Researcher: How does a binder grip a surface where acidic side chains crowd around small hydrophobic patches and exposed backbone? That is the problem posed by this archaeal HicB family antitoxin, from a type II toxin-antitoxin system.

The target sequence: MSKFTAYIERDPETGFYVAVVPGIPGAHTQAETLDELQKNITEVVELCIGEMDPRTRKLLPEFIGIQQIEVSV

The starting 78-residue minibinder: RRIEKPDGILIAAALRFGPRIERRGPNTYYIRFEFEGEVYEMEVRISPRNLERYRELSAELSRETRERIFQRYLERHQ

Modelled complex:
């Protein structure tokens, strides 16, 4: 059992939720609800990982966190 | 085969395999593709920004890899 981090956004144009898992090619989906999105992104990751070279899988970057930064704009 | 509620794998397959994409509204597209002799068609609700993003992300995988992913997807769903 492996853990992956999904970045989730809500598209203001449609109201749909969009998920992407950085570092896994092709790992993206959308859904009308967060519950559907969770199921969809889990399946997408499983399928994409299943086609990934094992050596490449071992070299995926380690997730260590998310920080908000404040900038002058 | 008409798909009523396309998920991300179906959208990615349509974008990778199907050249026919028709815009039918501000956030609505009709997409048709053929895979292994079957014709799939769907109406996708997606913003233009996210459609372009999906196209870019889908292109990170080779056509052959996307085909294998879609084959396994079809096995899971029938």
């Amino acid at each position: 059992m492996s853990k992956f981090t999904a970045y989730i956004e809500r598209d203001p144009e449609t109201g749909f939720y969009v998920a992407v898992v950085p570092g896994i090619p092709g790992a993206h989906t959308q859904a009308e609800t967060l519950d559907e999105l969770q199921k969809n992104i889990t399946e997408v990751v499983e399928l994409c990982i299943g086609e990934m070279d094992p050596r490449t899988r071992k070299l995926l970057p380690e997730f260590i966190g998310i920080q908000q930064i404040e900038v002058s704009v | 085969r008409r798909i009523e509620k396309p998920d991300g794998i179906l959208i990615a397959a349509a974008l990778r395999f199907g050249p026919r994409i028709e815009r039918r509204g501000p956030n609505t597209y009709y997409i048709r593709f053929e895979f292994e002799g079957e014709v799939y068609e769907m109406e996708v609700r997606i913003s233009p920004r996210n459609l372009e993003r999906y196209r870019e992300l889908s292109a990170e995988l080779s056509r052959e890899t996307r085909e294998r992913i879609f084959q396994r997807y079809l096995e899971r769903h029938q």

Modeller: Every structure and binding outcome here comes from computation rather than experiment. Each round mutates the parent, the best binder so far.

Researcher: Should I expect G to Y at position 8, S to K at position 47 and L to N at position 61 to boost binding?

Modeller: No, expect a decline. The binder's K47 gains salt bridges with target D11 and E13, but position 8 loses its backbone hydrogen bond to target T29. Position 61 trades packing against target P25 and G26 for a hydrogen bond. These losses may outweigh the charge pairing.

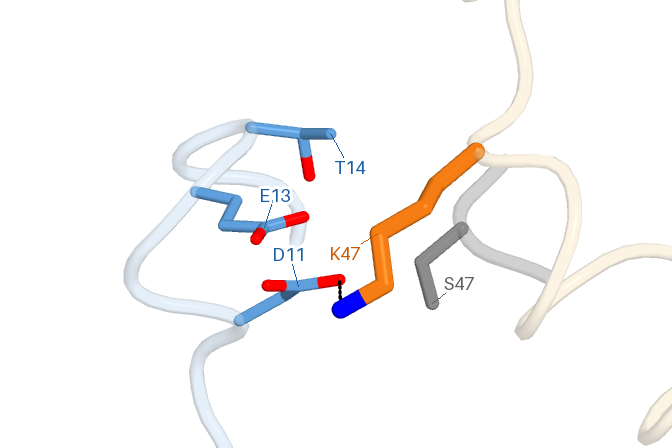
S to K at position 47, with the old side chain gray, the new one orange and target D11, E13 and T14 blue. The close-ups each come from a single predicted structure, whose polar contacts are dashed; the discussion ignores those that don't recur across predictions.

Researcher: Do I to T at position 46 and I to K at position 69 favour or disfavour binding?

Modeller: They are predicted to disfavour it strongly. The binder's T46 hydrogen-bonds to target Q30, while position 69, in helix 3, leaves target C48 and E51 to pair with E43. Losing that hydrophobic packing is the likelier cost.

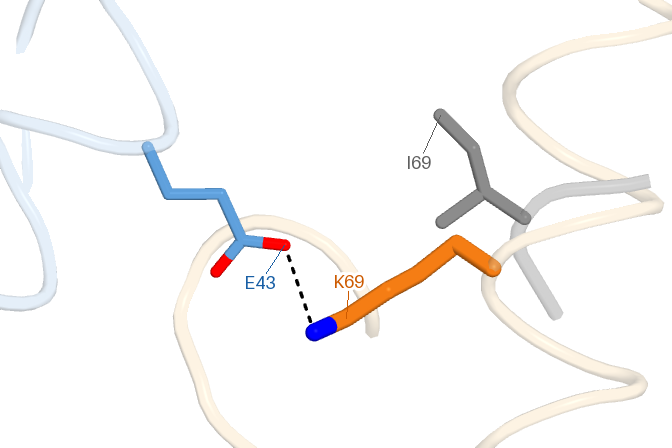
I to K at position 69 near target E43, with the old binder laid onto the new pose.

Researcher: Are L to S at position 57 and H to Y at position 77 affinity-enhancing or affinity-reducing?

Modeller: They are expected to be sharply reducing. Position 57 exchanges packing against target H28 for a hydrogen bond to the G26 backbone, and position 77 loses its hold on target E43. Either could be responsible.

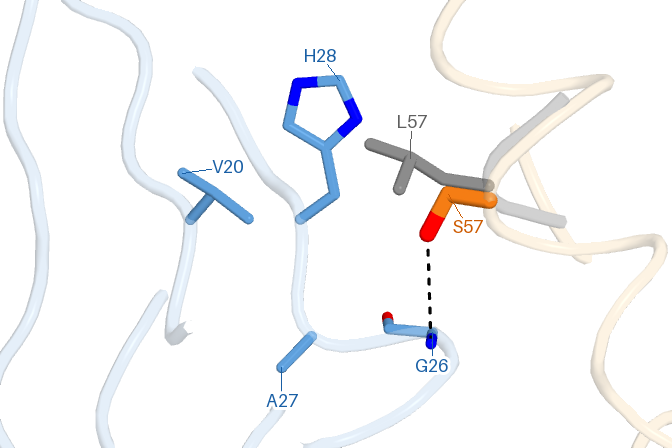
L to S at position 57, with target V20, G26, A27 and H28.

Researcher: Following D to L at position 7 and R to G at position 45, how does the binder compare with the parent?

Modeller: It is predicted to bind worse. Leucine removes a negative charge near target E43 and rests against N40, E43 and V44. Glycine, however, gives up target T14 and F16, and may loosen the binder's third strand.

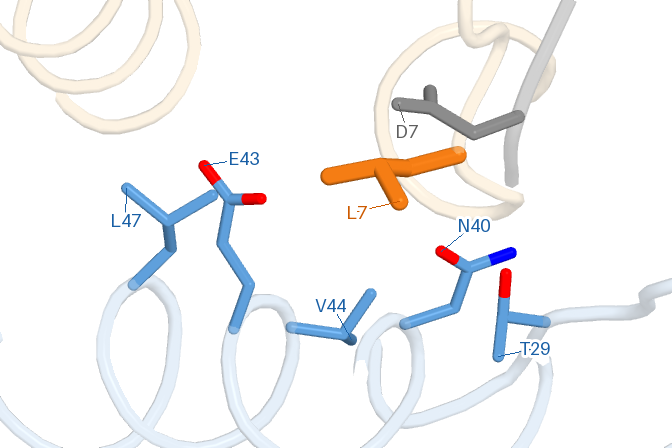
D to L at position 7, with target T29, N40, E43, V44 and L47.

Researcher: Should I expect a boost from I to T at position 46 and L to I at position 61?

Modeller: Yes, a boost is likely, and both carry forward. At loop position 46, threonine's hydroxyl turns a glancing contact with target Q30 into a hydrogen bond. The binder's I61 keeps target P25 but releases G26. Neither earns sole credit, though T46's presence here casts further suspicion on the earlier K69.

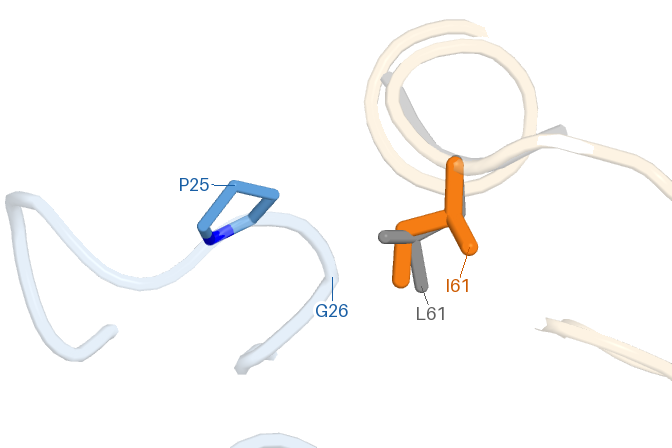
L to I at position 61, with target P25 and G26.

Researcher: Comment on G to A at position 8, I to L at position 11 and H to R at position 77.

Modeller: Together they strongly disfavour predicted binding. Alanine loses the backbone hydrogen bond to target T29, as tyrosine does, suggesting that this close approach leaves little room for a side chain. The binder's L11 makes no lasting contact, while R77 forms a salt bridge with target E43.

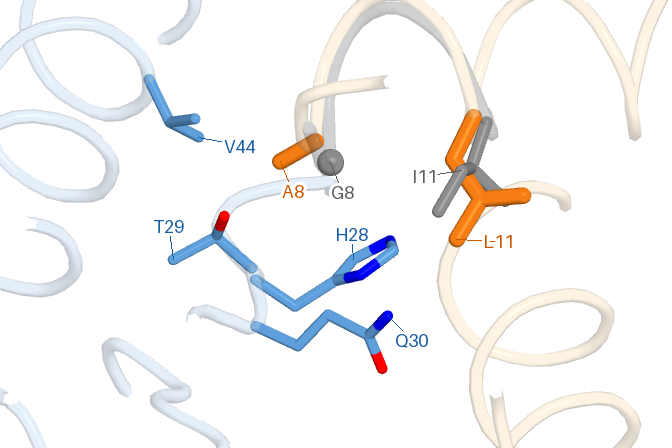
G to A at position 8 and I to L at position 11, with target H28, T29, Q30 and V44.

Researcher: Would I to D at position 11, N to S at position 50 and E to R at position 60 enhance or reduce affinity?

Modeller: Expect a large reduction. Position 60 loses its hydrogen bond to the target's G26 backbone, and position 50 switches from target Q30 to D11. The new aspartate only grazes the target, and its charge may be poorly tolerated in binder helix 1.

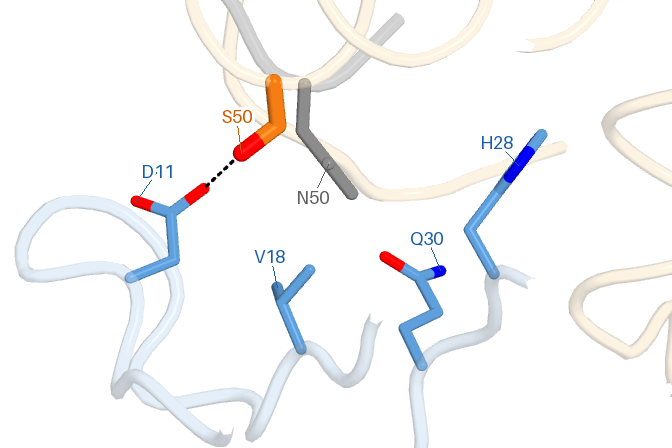
N to S at position 50, with target D11, V18, H28 and Q30.

Researcher: How does the binder compare after T to I at position 46, Y to H at position 54 and E to Q at position 60?

Modeller: It is predicted to bind comparably, so the parent stays. Histidine keeps a ring against target H28 and T29, glutamine preserves the bond to the G26 backbone, and isoleucine replaces hydrogen bonding to Q30 with packing.

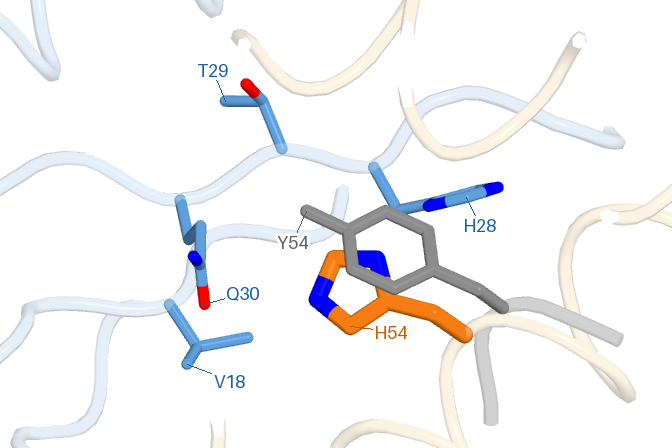
Y to H at position 54, with target V18, H28, T29 and Q30.

Researcher: Should F to V at position 35, Y to F at position 54 and I to L at position 69 boost binding?

Modeller: No, expect a steep decline. The binder's F54 keeps its packing but cannot hydrogen-bond to target Q30, and L69 loses target C48. Position 35 has no stable target contact, so any cost there may involve the binder's fold.

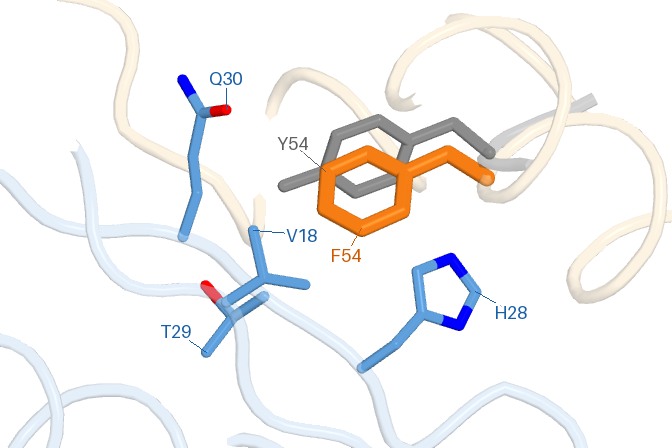
Y to F at position 54, with target V18, H28, T29 and Q30.

Researcher: Do D to N at position 7, T to V at position 46 and L to A at position 57 favour or disfavour binding?

Modeller: They favour predicted binding and join the parent. All three new side chains only brush the target, so direct contacts explain little. Asparagine plausibly helps by relieving repulsion from target E43, although its effect is not isolated.

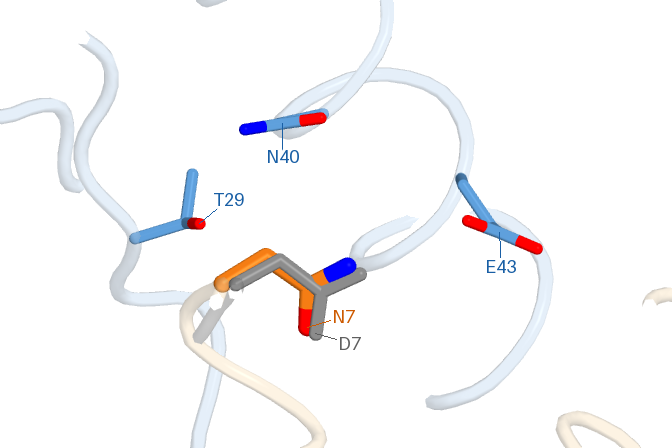
D to N at position 7, with target T29, N40 and E43.

Researcher: Are N to Q at position 50, Y to F at position 54 and R to L at position 66 enhancing or reducing?

Modeller: They are expected to enhance affinity, and all are kept. The binder's Q50 lies against target D11 and V18, dropping a hydrogen bond to H28. Its F54 still covers target H28, T29 and Q30, so the hydroxyl looks dispensable. Leucine makes no persistent contact, while the binder's N7 gains a hydrogen bond to target E43.

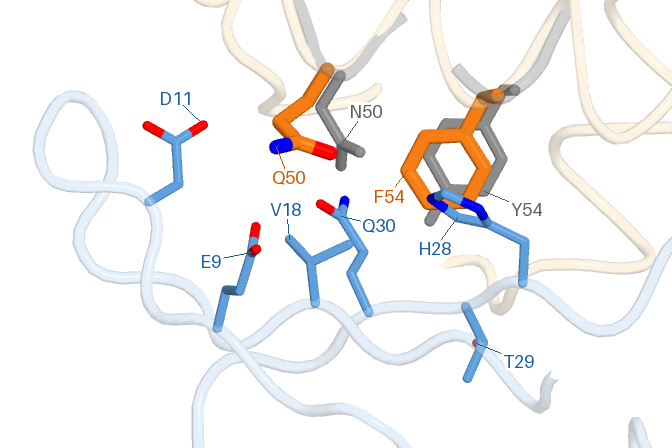
Y to F at position 54 and N to Q at position 50, with target E9, D11, V18, H28, T29 and Q30.

Researcher: Following I to Y at position 9 and F to S at position 54, how does binding compare?

Modeller: It is predicted to be far worse. Tyrosine extends from target V44 to E43 and L47, but serine scarcely reaches H28 and abandons T29 and Q30. The missing ring at position 54 probably matters most.

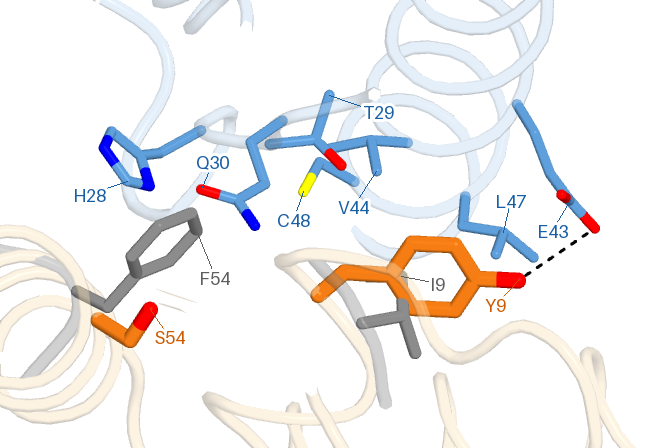
I to Y at position 9 and F to S at position 54, with target H28, T29, Q30, E43, V44 and L47.

Researcher: Should I expect a boost from R to E at position 20, Q to N at position 50 and I to L at position 69?

Modeller: No, a decline is predicted. Position 50 swaps packing against target D11 and V18 for a hydrogen bond to D11. Leucine retains isoleucine's partners, and position 20 lies outside the interface, so contacts offer only a partial explanation.

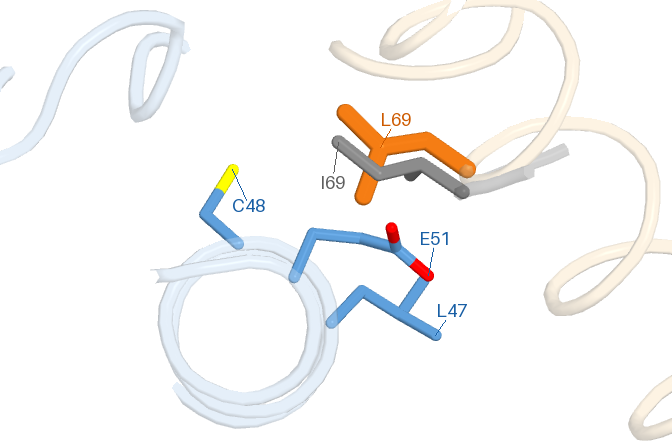
I to L at position 69, with target L47, C48 and E51.

Researcher: Comment on I to P at position 9, R to W at position 72 and Y to R at position 73.

Modeller: They disfavour modelled binding. Tryptophan and arginine both engage target E43, but position 73 leaves target L47, and the binder's K5 and N7 lose their partners. Proline may distort the start of helix 1.

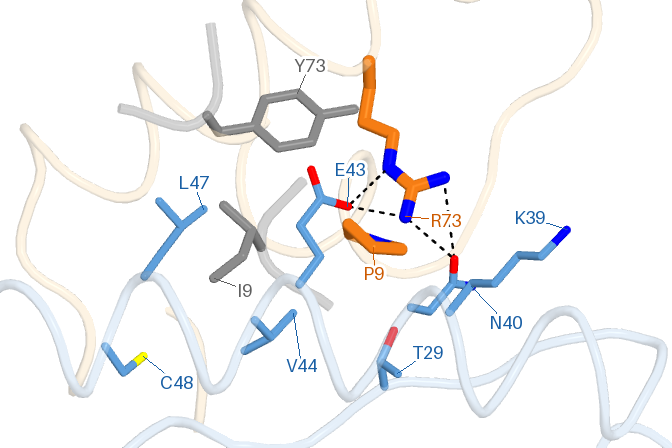
I to P at position 9 and Y to R at position 73, with target residues including N40, E43, V44 and L47.

Researcher: Would N to K at position 27, F to Q at position 54 and H to N at position 77 enhance or reduce affinity?

Modeller: A large reduction is expected. Glutamine hydrogen-bonds to target Q30 but loses the ring's packing, again a likely cost. Position 27 also loses its bond to the target's E13 backbone, and position 77 hardly reaches target E43.

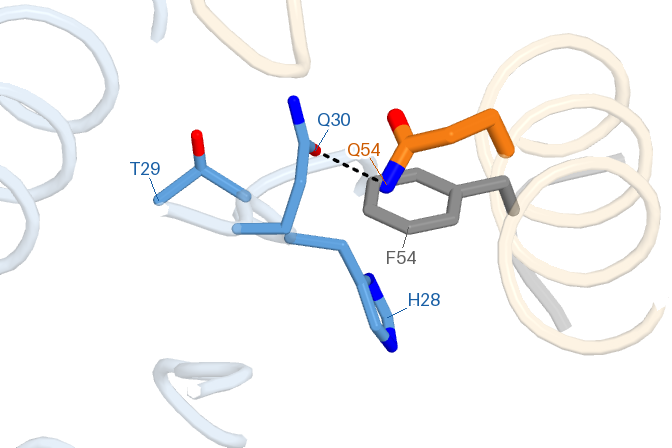
F to Q at position 54, with target H28, T29 and Q30.

Researcher: How does the binder compare after N to D at position 7, Q to N at position 50 and F to H at position 54?

Modeller: Predicted binding is comparable, and the parent stays. Histidine retains the ring's packing and adds hydrogen bonds to target H28 and Q30. That may offset the renewed repulsion from target E43 and position 50's lost packing.

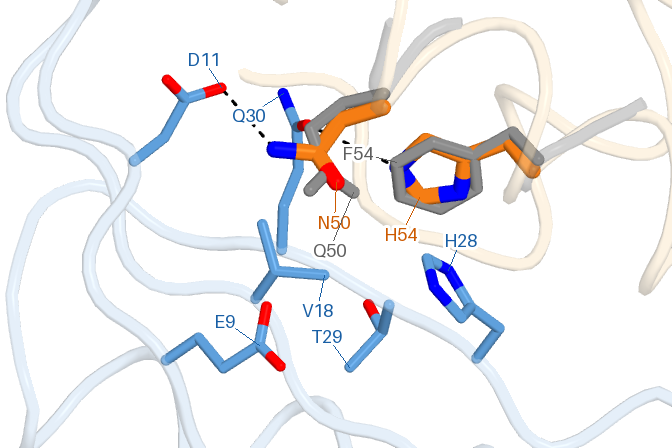
F to H at position 54 and Q to N at position 50, with target E9, D11, V18, H28, T29 and Q30.

Researcher: Should R to L at position 68, I to K at position 69 and Y to I at position 73 boost binding?

Modeller: No, expect a large decline. Position 68 loses its salt bridge with target E51, lysine retains only target L47, and position 73 releases target E43 and L47. Binder helix 3 appears to lose much of its grip.

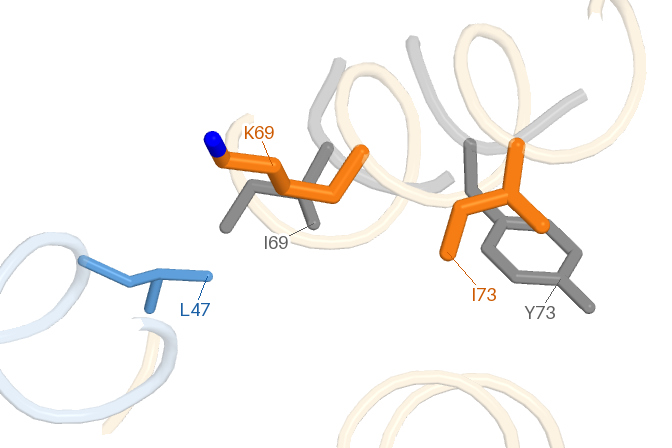
I to K at position 69 and Y to I at position 73 near target L47, with the old binder laid onto the new pose.

Researcher: Do R to Y at position 45 and R to N at position 76 favour or disfavour binding?

Modeller: They are predicted to do neither, and are not kept. Tyrosine maintains contact with target F16 and Q30 and adds T14. Position 76 loses salt bridges with target E43 and E46, so either these contribute little or tyrosine compensates.

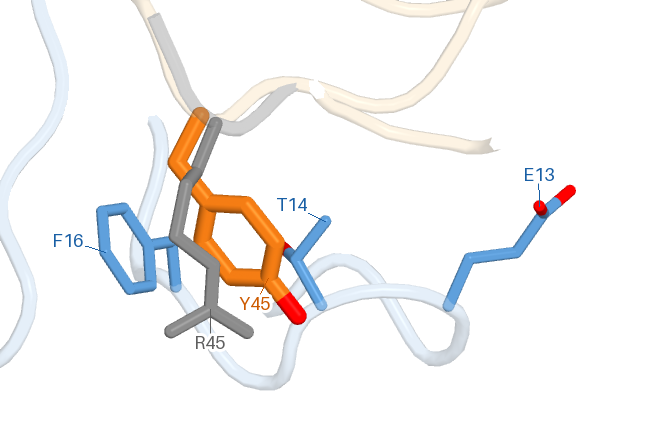
R to Y at position 45, with target E13, T14 and F16.

Researcher: Which design is best overall?

Modeller: The parent from round 11, which is predicted to bind far better than the start, with a confidently modelled interface. It carries N7, V46, Q50, F54, A57, I61 and L66.

Its sequence: RRIEKPNGILIAAALRFGPRIERRGPNTYYIRFEFEGEVYEMEVRVSPRQLERFREASAEISRETLERIFQRYLERHQ

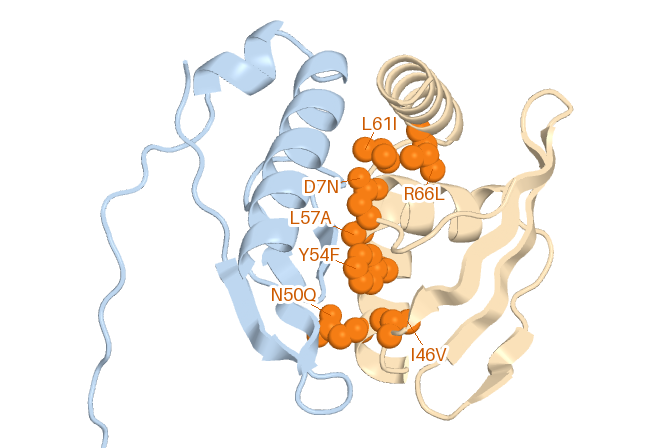
The final complex, with the target pale blue, the binder pale orange and side chains that differ from the start as orange spheres.

Researcher: What does this target want from a binder?

Modeller: The mutations come in groups, so individual preferences are inferences. The predictions favour a ring at position 54, whether F, Y or H, over target H28, T29 and Q30. They also favour isoleucine at position 69 against target L47, C48 and E51, supported by the binder's R68, Y73 and H77. Around these, they prefer glycine at position 8 for backbone bonding, a neutral amide at position 7 beside target E43, and glutamine at position 50 against target V18.

They discourage removing the ring at position 54, adding a side chain at position 8, or placing lysine or leucine at position 69. Acidic as this target is, designs that gain salt bridges while giving up packing or backbone hydrogen bonds are predicted to bind worse.